# Shaping an antibody interface against ferrous iron transport protein A

A surface rich in charged and polar groups poses a chemical problem: water already satisfies those groups, so a binder must replace the hydrogen bonds it displaces while covering whatever nonpolar surface is available. Here that surface belongs to ferrous iron transport protein A from Chloroflexota, and the binder is an antibody Fv. The structures and binding effects described here are all predicted rather than measured.

Target sequence: MNDVLNQTFPLSQAASGQTVRLARIEAGKKLKHRLTELGLTPGVSLTVIQDNGGPLLVSVRDSRVALGRGMADKMFVVGD

Starting Fv: VH: EVQLVESGGGLVQPGGSLRLSCAASGFTFSDYRMSWVRQAPGKGLEWVSVINHDGDANYADSVKGRFTISRHNSKNTLYLQMNSLRAEDTAVYYCARDNNRYLVWGQGTTVTVSS VL: DIVMTQSPSFLSASVGDRVTITCRASQGVNINTLAWYQQKPGKAPKLLIYAYNKLQSGVPSRFSGSGSGTEFTLTISSLQPEDFATYYCQQLDPYFIATFGQGTKLEIK

Structure prediction before any mutation:
């Protein structure tokens, strides 16, 4: 039986209120560069604030960032 | 309200082709991943294909090479091109939207592959 | 690849009974993608439970979900005549491929 809690999964599959750590971004150069400019790089911690059908709202270093669902699908995280 | 309306099903001979369509409304179509799921008569649900918002696609092994999923974001429409149809492809085909954790379903369109 | 196995495949019970349906995954699954659907003949599946234990809006409170790791349970606390249906569990993998259990047909006596 594998320890599923240590596996990576897309940010869009995290629960509301869950804190995760960004492990990798599976995206093309353009999107990866945009996320890097926002400080969303491997190693950073994120907390999901809101996922109500609109953009995913996350907290990063005490700032709130709205992420499109397509971006969140490509941001692979691990549980904190 | 999210609505998904499938069309294009029908009766076709083995080896034939059909193109299914799914008209979407009530949400920003281009932001969402879309899937096809089918159900053979008296059987369970079987995932067929998924297409991401950016056009990347994946297929069940049973349909790979024969089916092509596509989307036209400005028309809010999802498609499934089905070629080289076989009797085992007979099913109700559902269009579905991925809501991050679960699927939101259309009402289905019936495909029958029979001589 | 994950296989989702439901038990029992068929269940017959009386109005008022407590009913449990089990879904077992061949590997651990992300509980946030674990869902339960109800399907009546000739109709599309309808969401009951998402994120393994959260009740969808408009679904009666007699439905509940529980579980962890590889084993998940749908419970109907007091069975009603309208609960005659087939029930499916489902998970989404990290690339959003859906995997369904084979279904549990519930008949009401």
């Amino acid at each position: 039986m594998n320890d599923v809690l240590n596996q990576t999964f897309p940010l869009s599959q995290a629960a509301s209120g869950q804190t995760v750590r960004l492990a990798r971004i599976e995206a093309g150069k353009k999107l990866k560069h945009r996320l890097t400019e926002l400080g969303l790089t491997p190693g950073v911690s994120l907390t999901v604030i809101q996922d109500n059908g609109g953009p995913l709202l996350v907290s990063v270093r005490d700032s709130r960032v709205a992420l499109g669902r397509g971006m969140a699908d490509k941001m692979f995280v691990v549980g904190d | 309200e999210v609505q998904l309306v499938e069309s294009g099903g029908g009766l076709v001979q083995p080896g034939g082709s059909l193109r299914l369509s799914c008209a979407a409304s009530g949400f920003t179509f281009s932001d969402y991943r879309m899937s096809w799921v089918r159900q053979a008569p008296g059987k369970g649900l079987e995932w067929v294909s998924v297409i991401n918002h950016d056009g990347d696609a994946n297929y069940a092994d049973s349909v790979k090479g024969r089916f092509t999923i596509s989307r036209h974001n400005s028309k809010n429409t999802l498609y499934l091109q089905m070629n080289s149809l076989r009797a085992e492809d007979t099913a109700v085909y559902y269009c579905a939207r991925d809501n991050n954790r679960y699927l939101v379903w259309g009402q289905g369109t019936t495909v029958t592959v029979s001589s | 690849d994950i296989v989702m196995t439901q038990s029992p495949s068929f269940l017959s019970a009386s109005v008022g009974d407590r009913v449990t349906i089990t879904c077992r995954a061949s590997q651990g699954v992300n509980i946030n993608t674990l869902a339960w659907y109800q399907q009546k003949p000739g109709k599309a599946p309808k969401l009951l439970i998402y994120a393994y234990n959260k009740l969808q809006s408009g679904v009666p409170s007699r439905f509940s979900g529980s579980g962890s790791g590889t084993e998940f349970t749908l419970t109907i606390s007091s069975l009603q005549p309208e609960d005659f249906a087939t029930y499916y569990c489902q998970q989404l993998d990290p690339y959003f491929i859906a995997t369904f259990g084979q279904g549990t047909k519930l008949e009401i006596k």

Numbering is sequential along each chain and follows no antibody convention. At the start, heavy-chain Arg33 and Asp54 form salt bridges with target Asp73 and Lys74, respectively. The light chain meets the region around target Gln13 and extends to Glu26 and Phe76. Each variant is made from the running best and compared with it.

## Heavy-chain D31A + N100R + light-chain Y95E

This variant ranks far worse and is set aside. With no reliable model of the complex, its new contacts are unknown. Light-chain Tyr95 in CDR-L3 normally hydrogen-bonds to target Glu26, which a glutamate could repel. Heavy-chain Asn100, against target Ser12, also becomes longer and charged, while heavy-chain Asp31 loses its charge near target Arg69.

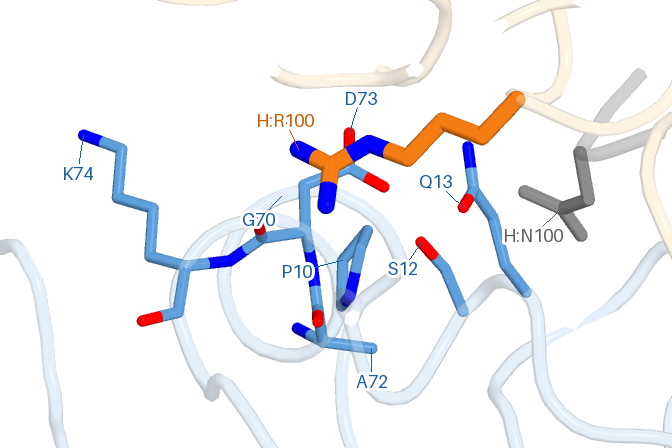
Heavy-chain N100R is overlaid on the earlier pose near target Ser12, Gln13 and Asp73, with the old side chain gray, the new orange and target residues blue. Here and below, any dashes link polar atoms that lie close in one sampled model; the text counts only contacts that most of the models share.

## Heavy-chain N99H + light-chain N32Y + Y95T

The calculation disfavors this combination. In CDR-L1, light-chain Tyr32 lies against target Ala15 and Gln18 but lacks the asparagine's hydrogen bonds to Gln18 and the Gln13 backbone. The short light-chain Thr95 no longer reaches target Glu26 or Phe76. These losses apparently outweigh a new contact between heavy-chain His99 and target Gly53.

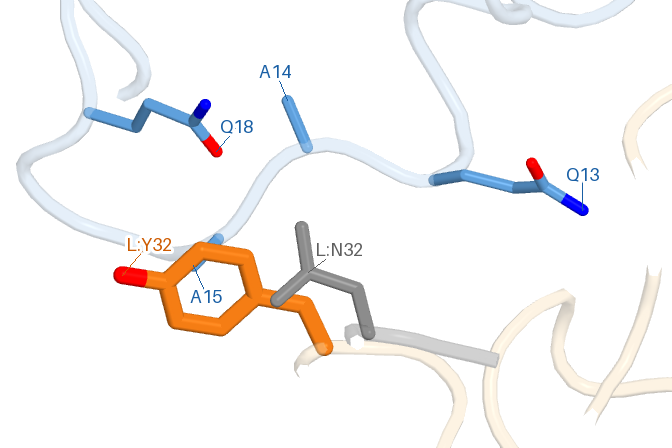
Light-chain N32Y is shown with target Gln13, Ala15 and Gln18.

## Light-chain G28V + N30M + P94M

The variant ranks far worse, so the starting design stays. The original residues only graze the target, around Val4, Phe9 and Pro10. Replacing glycine and proline may alter loop shape, and the methionines add bulk, but the complex is too uncertain to show a cause.

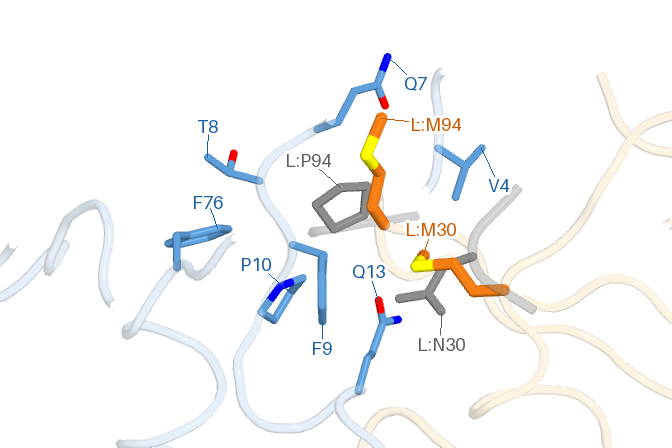
Light-chain P94M and N30M appear near target Phe9, Pro10 and Gln13.

## Heavy-chain R33L + light-chain G28A + P94V

The ranking is essentially unchanged, and the variant is not adopted. Heavy-chain Leu33 gives up the salt bridge to target Asp73, while light-chain Val94 settles against target Phe9 and Pro10. Elsewhere, the heavy chain gains hydrogen bonds to target Gly70 and Gln13, and light-chain Tyr95 and Phe96 lose some packing. Gains and losses may roughly cancel.

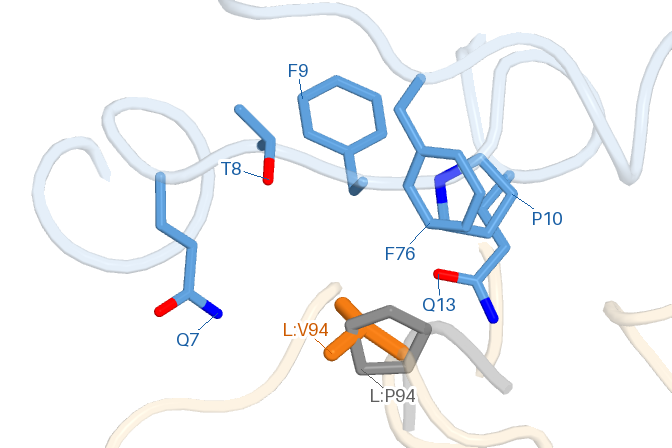
Light-chain P94V is shown beside target Phe9, Pro10 and Phe76.

## Heavy-chain H53Q + light-chain G28V + A51L

This variant is favored and becomes the running best. In CDR-H2, heavy-chain His53 rests against target Gly70, whereas glutamine only brushes that helix. Light-chain Leu51 comes just within reach of target Ala15, and light-chain Val28 makes no lasting contact in this model. The contacts do not explain the gain, though valine is evidently tolerated at that position.

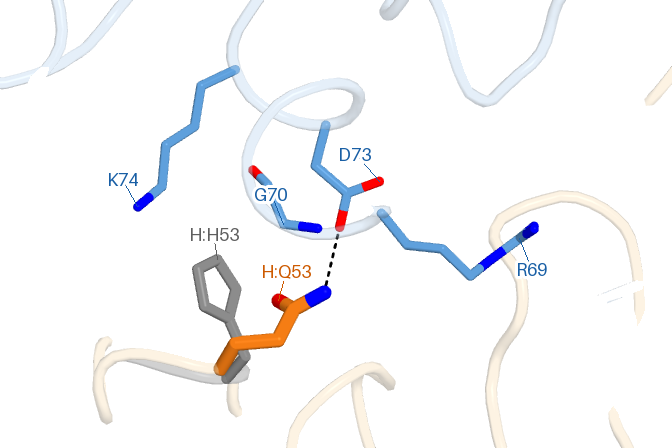
Heavy-chain H53Q is shown with target Arg69, Gly70 and Asp73.

## Heavy-chain Y32Q + R33K + N52Y

The combination ranks better and is carried forward. In CDR-H1, heavy-chain Lys33 keeps the salt bridge to target Asp73 and adds close contact with it, while Gln32 loses the tyrosine's hydrogen bond to the target Gly53 backbone. Heavy-chain Tyr52 also meets target Asp73, and heavy-chain Asp56 pairs with target Lys74. A closer fit to this charged helix may account for the improvement.

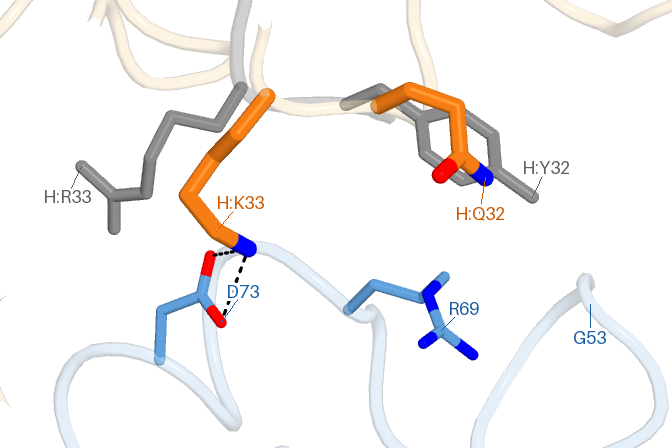
Heavy-chain Y32Q and R33K appear with target Gly53, Arg69 and Asp73.

## Heavy-chain D54E + light-chain T33H + Y95F

The calculation strongly disfavors this variant and cannot place it reliably. Phenylalanine lacks the hydroxyl that light-chain Tyr95 offers target Glu26. Glutamate lengthens the heavy-chain partner of target Lys74, and histidine enlarges light-chain Thr33 beside target Gln13. Even chemically similar replacements may disturb polar geometry.

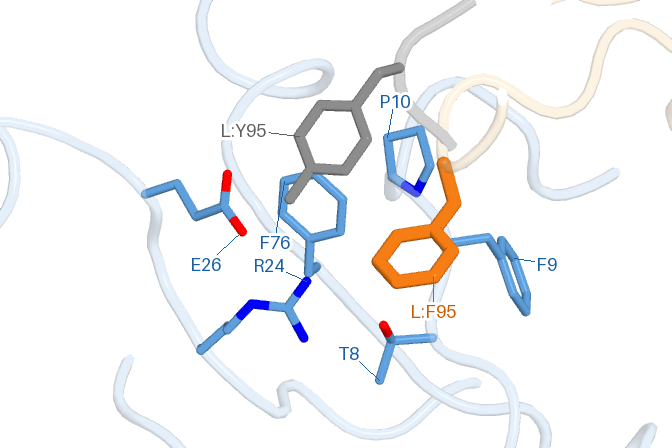
Light-chain Y95F is overlaid on the earlier pose near target Glu26 and Phe76.

## Heavy-chain Y52H + light-chain N30Q + N32S

This set ranks far worse, leaving the running best unchanged. No dependable complex emerges. Serine may be too short to link target Gln13 and Gln18 as light-chain Asn32 does. The smaller heavy-chain ring beside target Asp73 and the longer light-chain Gln30 could also contribute.

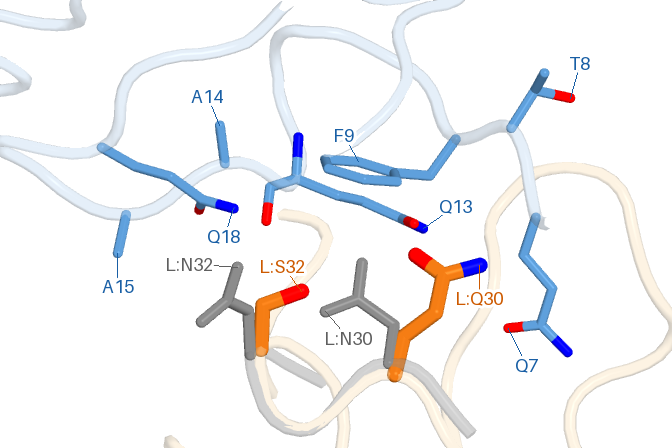
Light-chain N32S and N30Q are overlaid on the earlier pose near target Phe9, Gln13 and Gln18.

## Heavy-chain Y52N + D98S + L103I

Favored by the calculation, this variant becomes the running best. Heavy-chain position 52 returns to asparagine and loses contact with target Asp73, so the tyrosine is dispensable here. Heavy-chain positions 98 and 103 make no steady contact before or after. Nearby, heavy-chain Asn100 trades packing against target Ser12 for a hydrogen bond to its backbone, while heavy-chain Arg101 loses such a bond. An indirect adjustment of CDR-H3 is plausible.

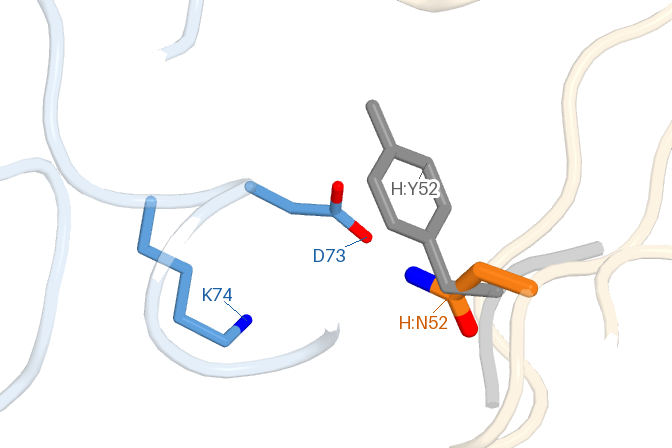
Heavy-chain Y52N is shown beside target Asp73 and Lys74.

## Light-chain N30H + P94Y + F96H

The variant ranks far worse and is dropped, its position on the target unresolved. Light-chain Phe96 normally lies across target Pro10, Gln13 and Asp73, a space that the smaller, more polar histidine may fill poorly. New rings at light-chain positions 30 and 94 may also crowd the area around target Phe9.

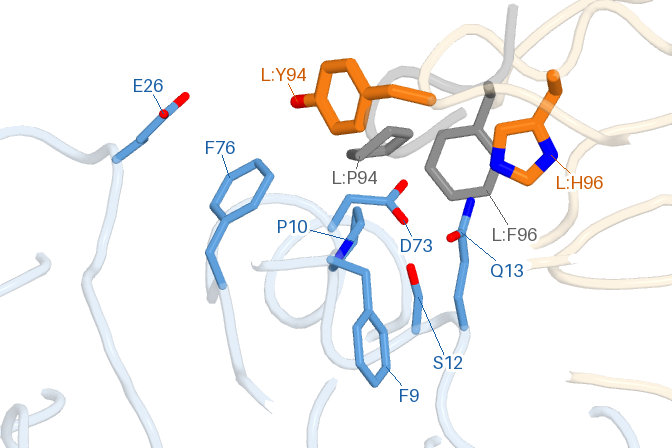
Light-chain P94Y and F96H appear with target Pro10, Gln13 and Phe76.

## Light-chain N32F + Y95F + F96M

These substitutions are strongly disfavored, and the model offers no trustworthy contacts. They remove the light-chain Asn32 amide facing target Gln13 and Gln18, the Tyr95 hydroxyl facing target Glu26, and the Phe96 ring over target Pro10. Nonpolar replacements would probably leave the target's polar groups without partners.

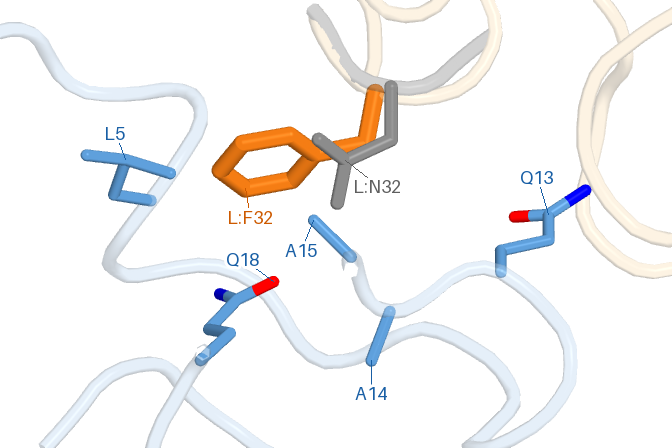
Light-chain N32F is shown near target Gln13, Ala15 and Gln18.

## Heavy-chain N100R + light-chain N32Y + Y95T

This variant ranks far below the running best. Heavy-chain Arg100 exchanges the bond to target Ser12 for one to the Ala14 backbone and a salt bridge with Asp51, but it also approaches the positive target Arg69. Light-chain Tyr32 again lacks the asparagine's hydrogen bonds, and Thr95 again loses touch with the target. Those losses, perhaps with charge repulsion, seem to outweigh the new bridge.

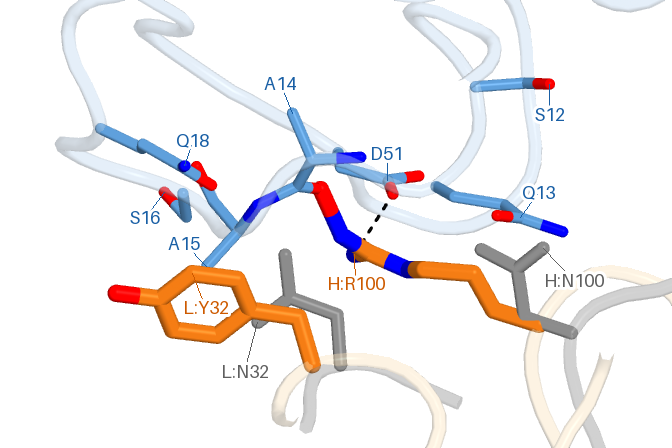
Heavy-chain N100R and light-chain N32Y appear with target Ala14, Gln18 and Asp51.

## Heavy-chain N100D + light-chain D93E + F96Y

The calculation strongly disfavors the combination. Light-chain Glu93 keeps its backbone hydrogen bond to target Gln13, light-chain Tyr96 adds bonds to target Ser12 and Asp73, and heavy-chain Arg101 gains polar contacts. Heavy-chain Asp100 pairs with target Arg69 but sits near the negative Asp73. Repulsion and the cost of removing water may explain why added contacts bring no predicted benefit.

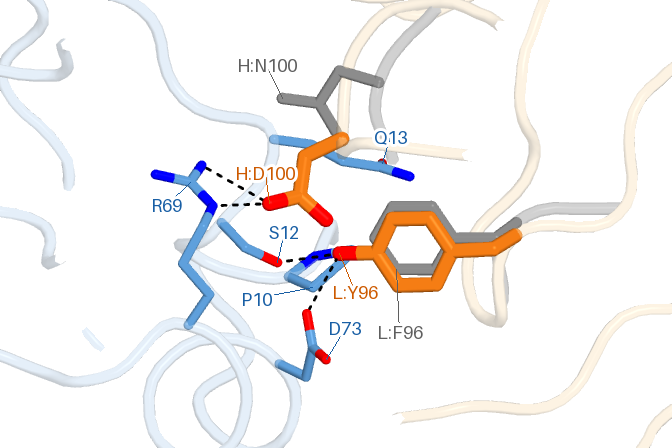
Light-chain F96Y and heavy-chain N100D are shown with target Ser12, Arg69 and Asp73.

## Light-chain N32G + P94E + F96L

Ranking far worse, this variant is discarded. Its binding arrangement is uncertain, but light-chain Gly32 has no side chain to offer target Gln13 or Gln18, and light-chain Leu96 lacks a flat ring to cover target Pro10. Adding glycine and removing proline may also loosen the loops.

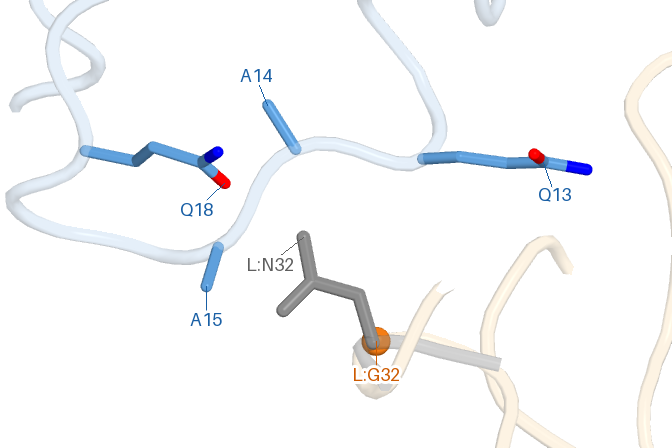
Light-chain N32G is overlaid on the earlier pose beside target Gln13, Ala15 and Gln18.

## Heavy-chain K33N + light-chain N30W + N32F

This set is heavily disfavored and yields no credible complex. Neutral heavy-chain Asn33 cannot form a salt bridge with target Asp73, although the earlier leucine variant absorbs that loss. Losing the light-chain Asn32 amide and placing large rings near target Gln13 may matter more.

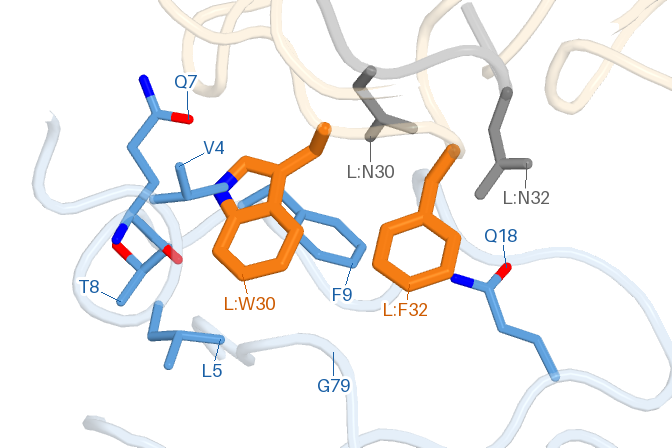
Light-chain N30W and N32F appear near target Val4, Phe9 and Gln18.

## Heavy-chain Q53L + N100Q + light-chain T33L

The result ranks far worse, with no well-defined placement. An extra methylene at heavy-chain position 100 may misalign the amide that bonds to the target Ser12 backbone. The leucines bring nonpolar bulk to polar surroundings, near target Gln13 for the light chain and target Arg69 and Asp73 for the heavy chain.

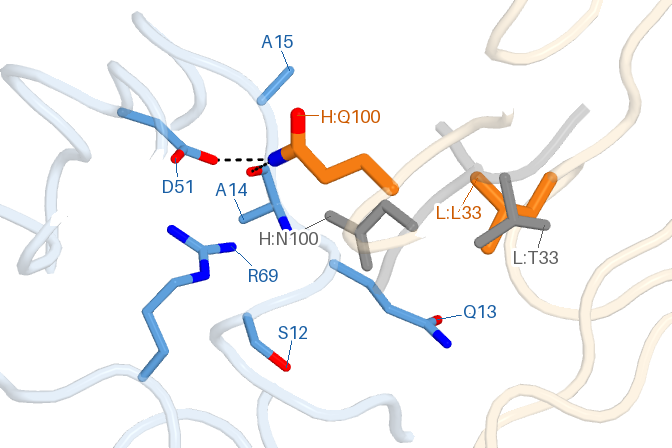
Heavy-chain N100Q and light-chain T33L are shown with target Ser12, Gln13 and Arg69.

## Heavy-chain D54L + light-chain D93E + Y95R

The calculation ranks this variant far worse and leaves its contacts undetermined. Heavy-chain Leu54 cannot pair with target Lys74. Light-chain Arg95 could in principle attract target Glu26, but it sacrifices the ring against Phe76. Light-chain Asp93 bonds through its backbone, so the effect of lengthening its side chain is unclear.

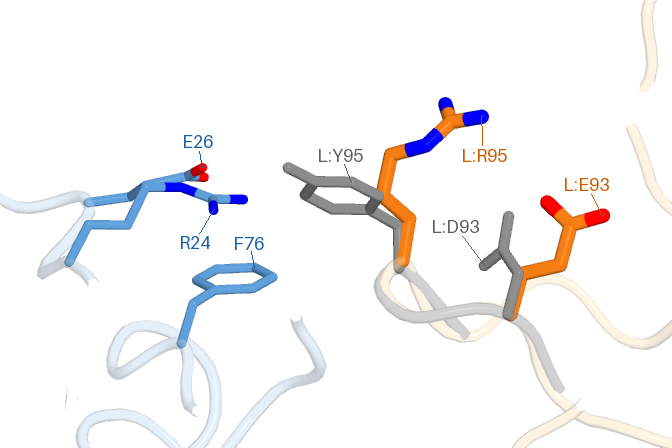
Light-chain Y95R and D93E appear with target Arg24, Glu26 and Phe76.

## Heavy-chain K33R + light-chain N32E + L92F

This variant is strongly disfavored and is not kept. Heavy-chain Arg33 preserves the bridge to target Asp73, and light-chain Phe92, like leucine, only skims target Gln13. Light-chain Glu32 still touches target Ala15 but loses the hydrogen bonds to Gln13 and Gln18. A carboxylate cannot donate hydrogen bonds as an amide does, which may explain the decline despite new contacts from heavy-chain Arg101.

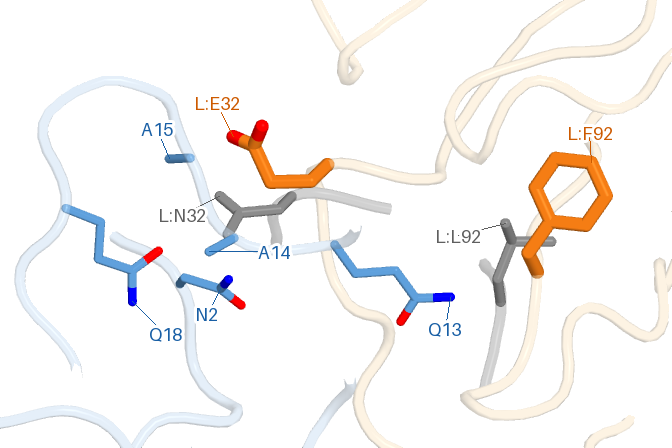
Light-chain N32E and L92F are shown with target Gln13, Ala15 and Gln18.

## Heavy-chain Y32Q + R33K + H53Q + D98S + L103I + light-chain G28V + A51L

These accumulated substitutions give the overall best design, which ranks far better than the start. Its interface is confidently predicted, and in this model light-chain Val28 rests against target Val4.

Final Fv: VH: EVQLVESGGGLVQPGGSLRLSCAASGFTFSDQKMSWVRQAPGKGLEWVSVINQDGDANYADSVKGRFTISRHNSKNTLYLQMNSLRAEDTAVYYCARSNNRYIVWGQGTTVTVSS VL: DIVMTQSPSFLSASVGDRVTITCRASQVVNINTLAWYQQKPGKAPKLLIYLYNKLQSGVPSRFSGSGSGTEFTLTISSLQPEDFATYYCQQLDPYFIATFGQGTKLEIK

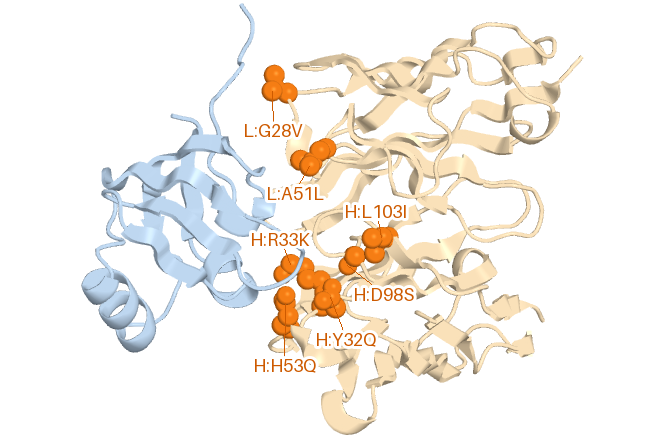
The whole final complex shows the target in pale blue, the binder in pale orange and side chains that differ from the start as orange spheres.

## What this target wants from a binder

Because substitutions come in groups, preferences at single positions remain inferences. On the light chain, the predictions favor a compact amide at position 32 for target Gln13 and Gln18, tyrosine at 95 for target Glu26 and Phe76, and phenylalanine at 96 over target Pro10. Light-chain Thr33 and the Asp93 backbone complete the fit around target Gln13.

On the heavy chain, they favor lysine at 33 and aspartate at 54, opposite target Asp73 and Lys74, and a short, neutral asparagine at 100 for the target Ser12 backbone. Productive changes lie mostly at the edges of this interface or behind it.

The predictions argue against either charge at heavy-chain position 100, larger side chains at light-chain positions 30 and 33, and replacing light-chain Asn32, Tyr95 or Phe96, even with close chemical relatives.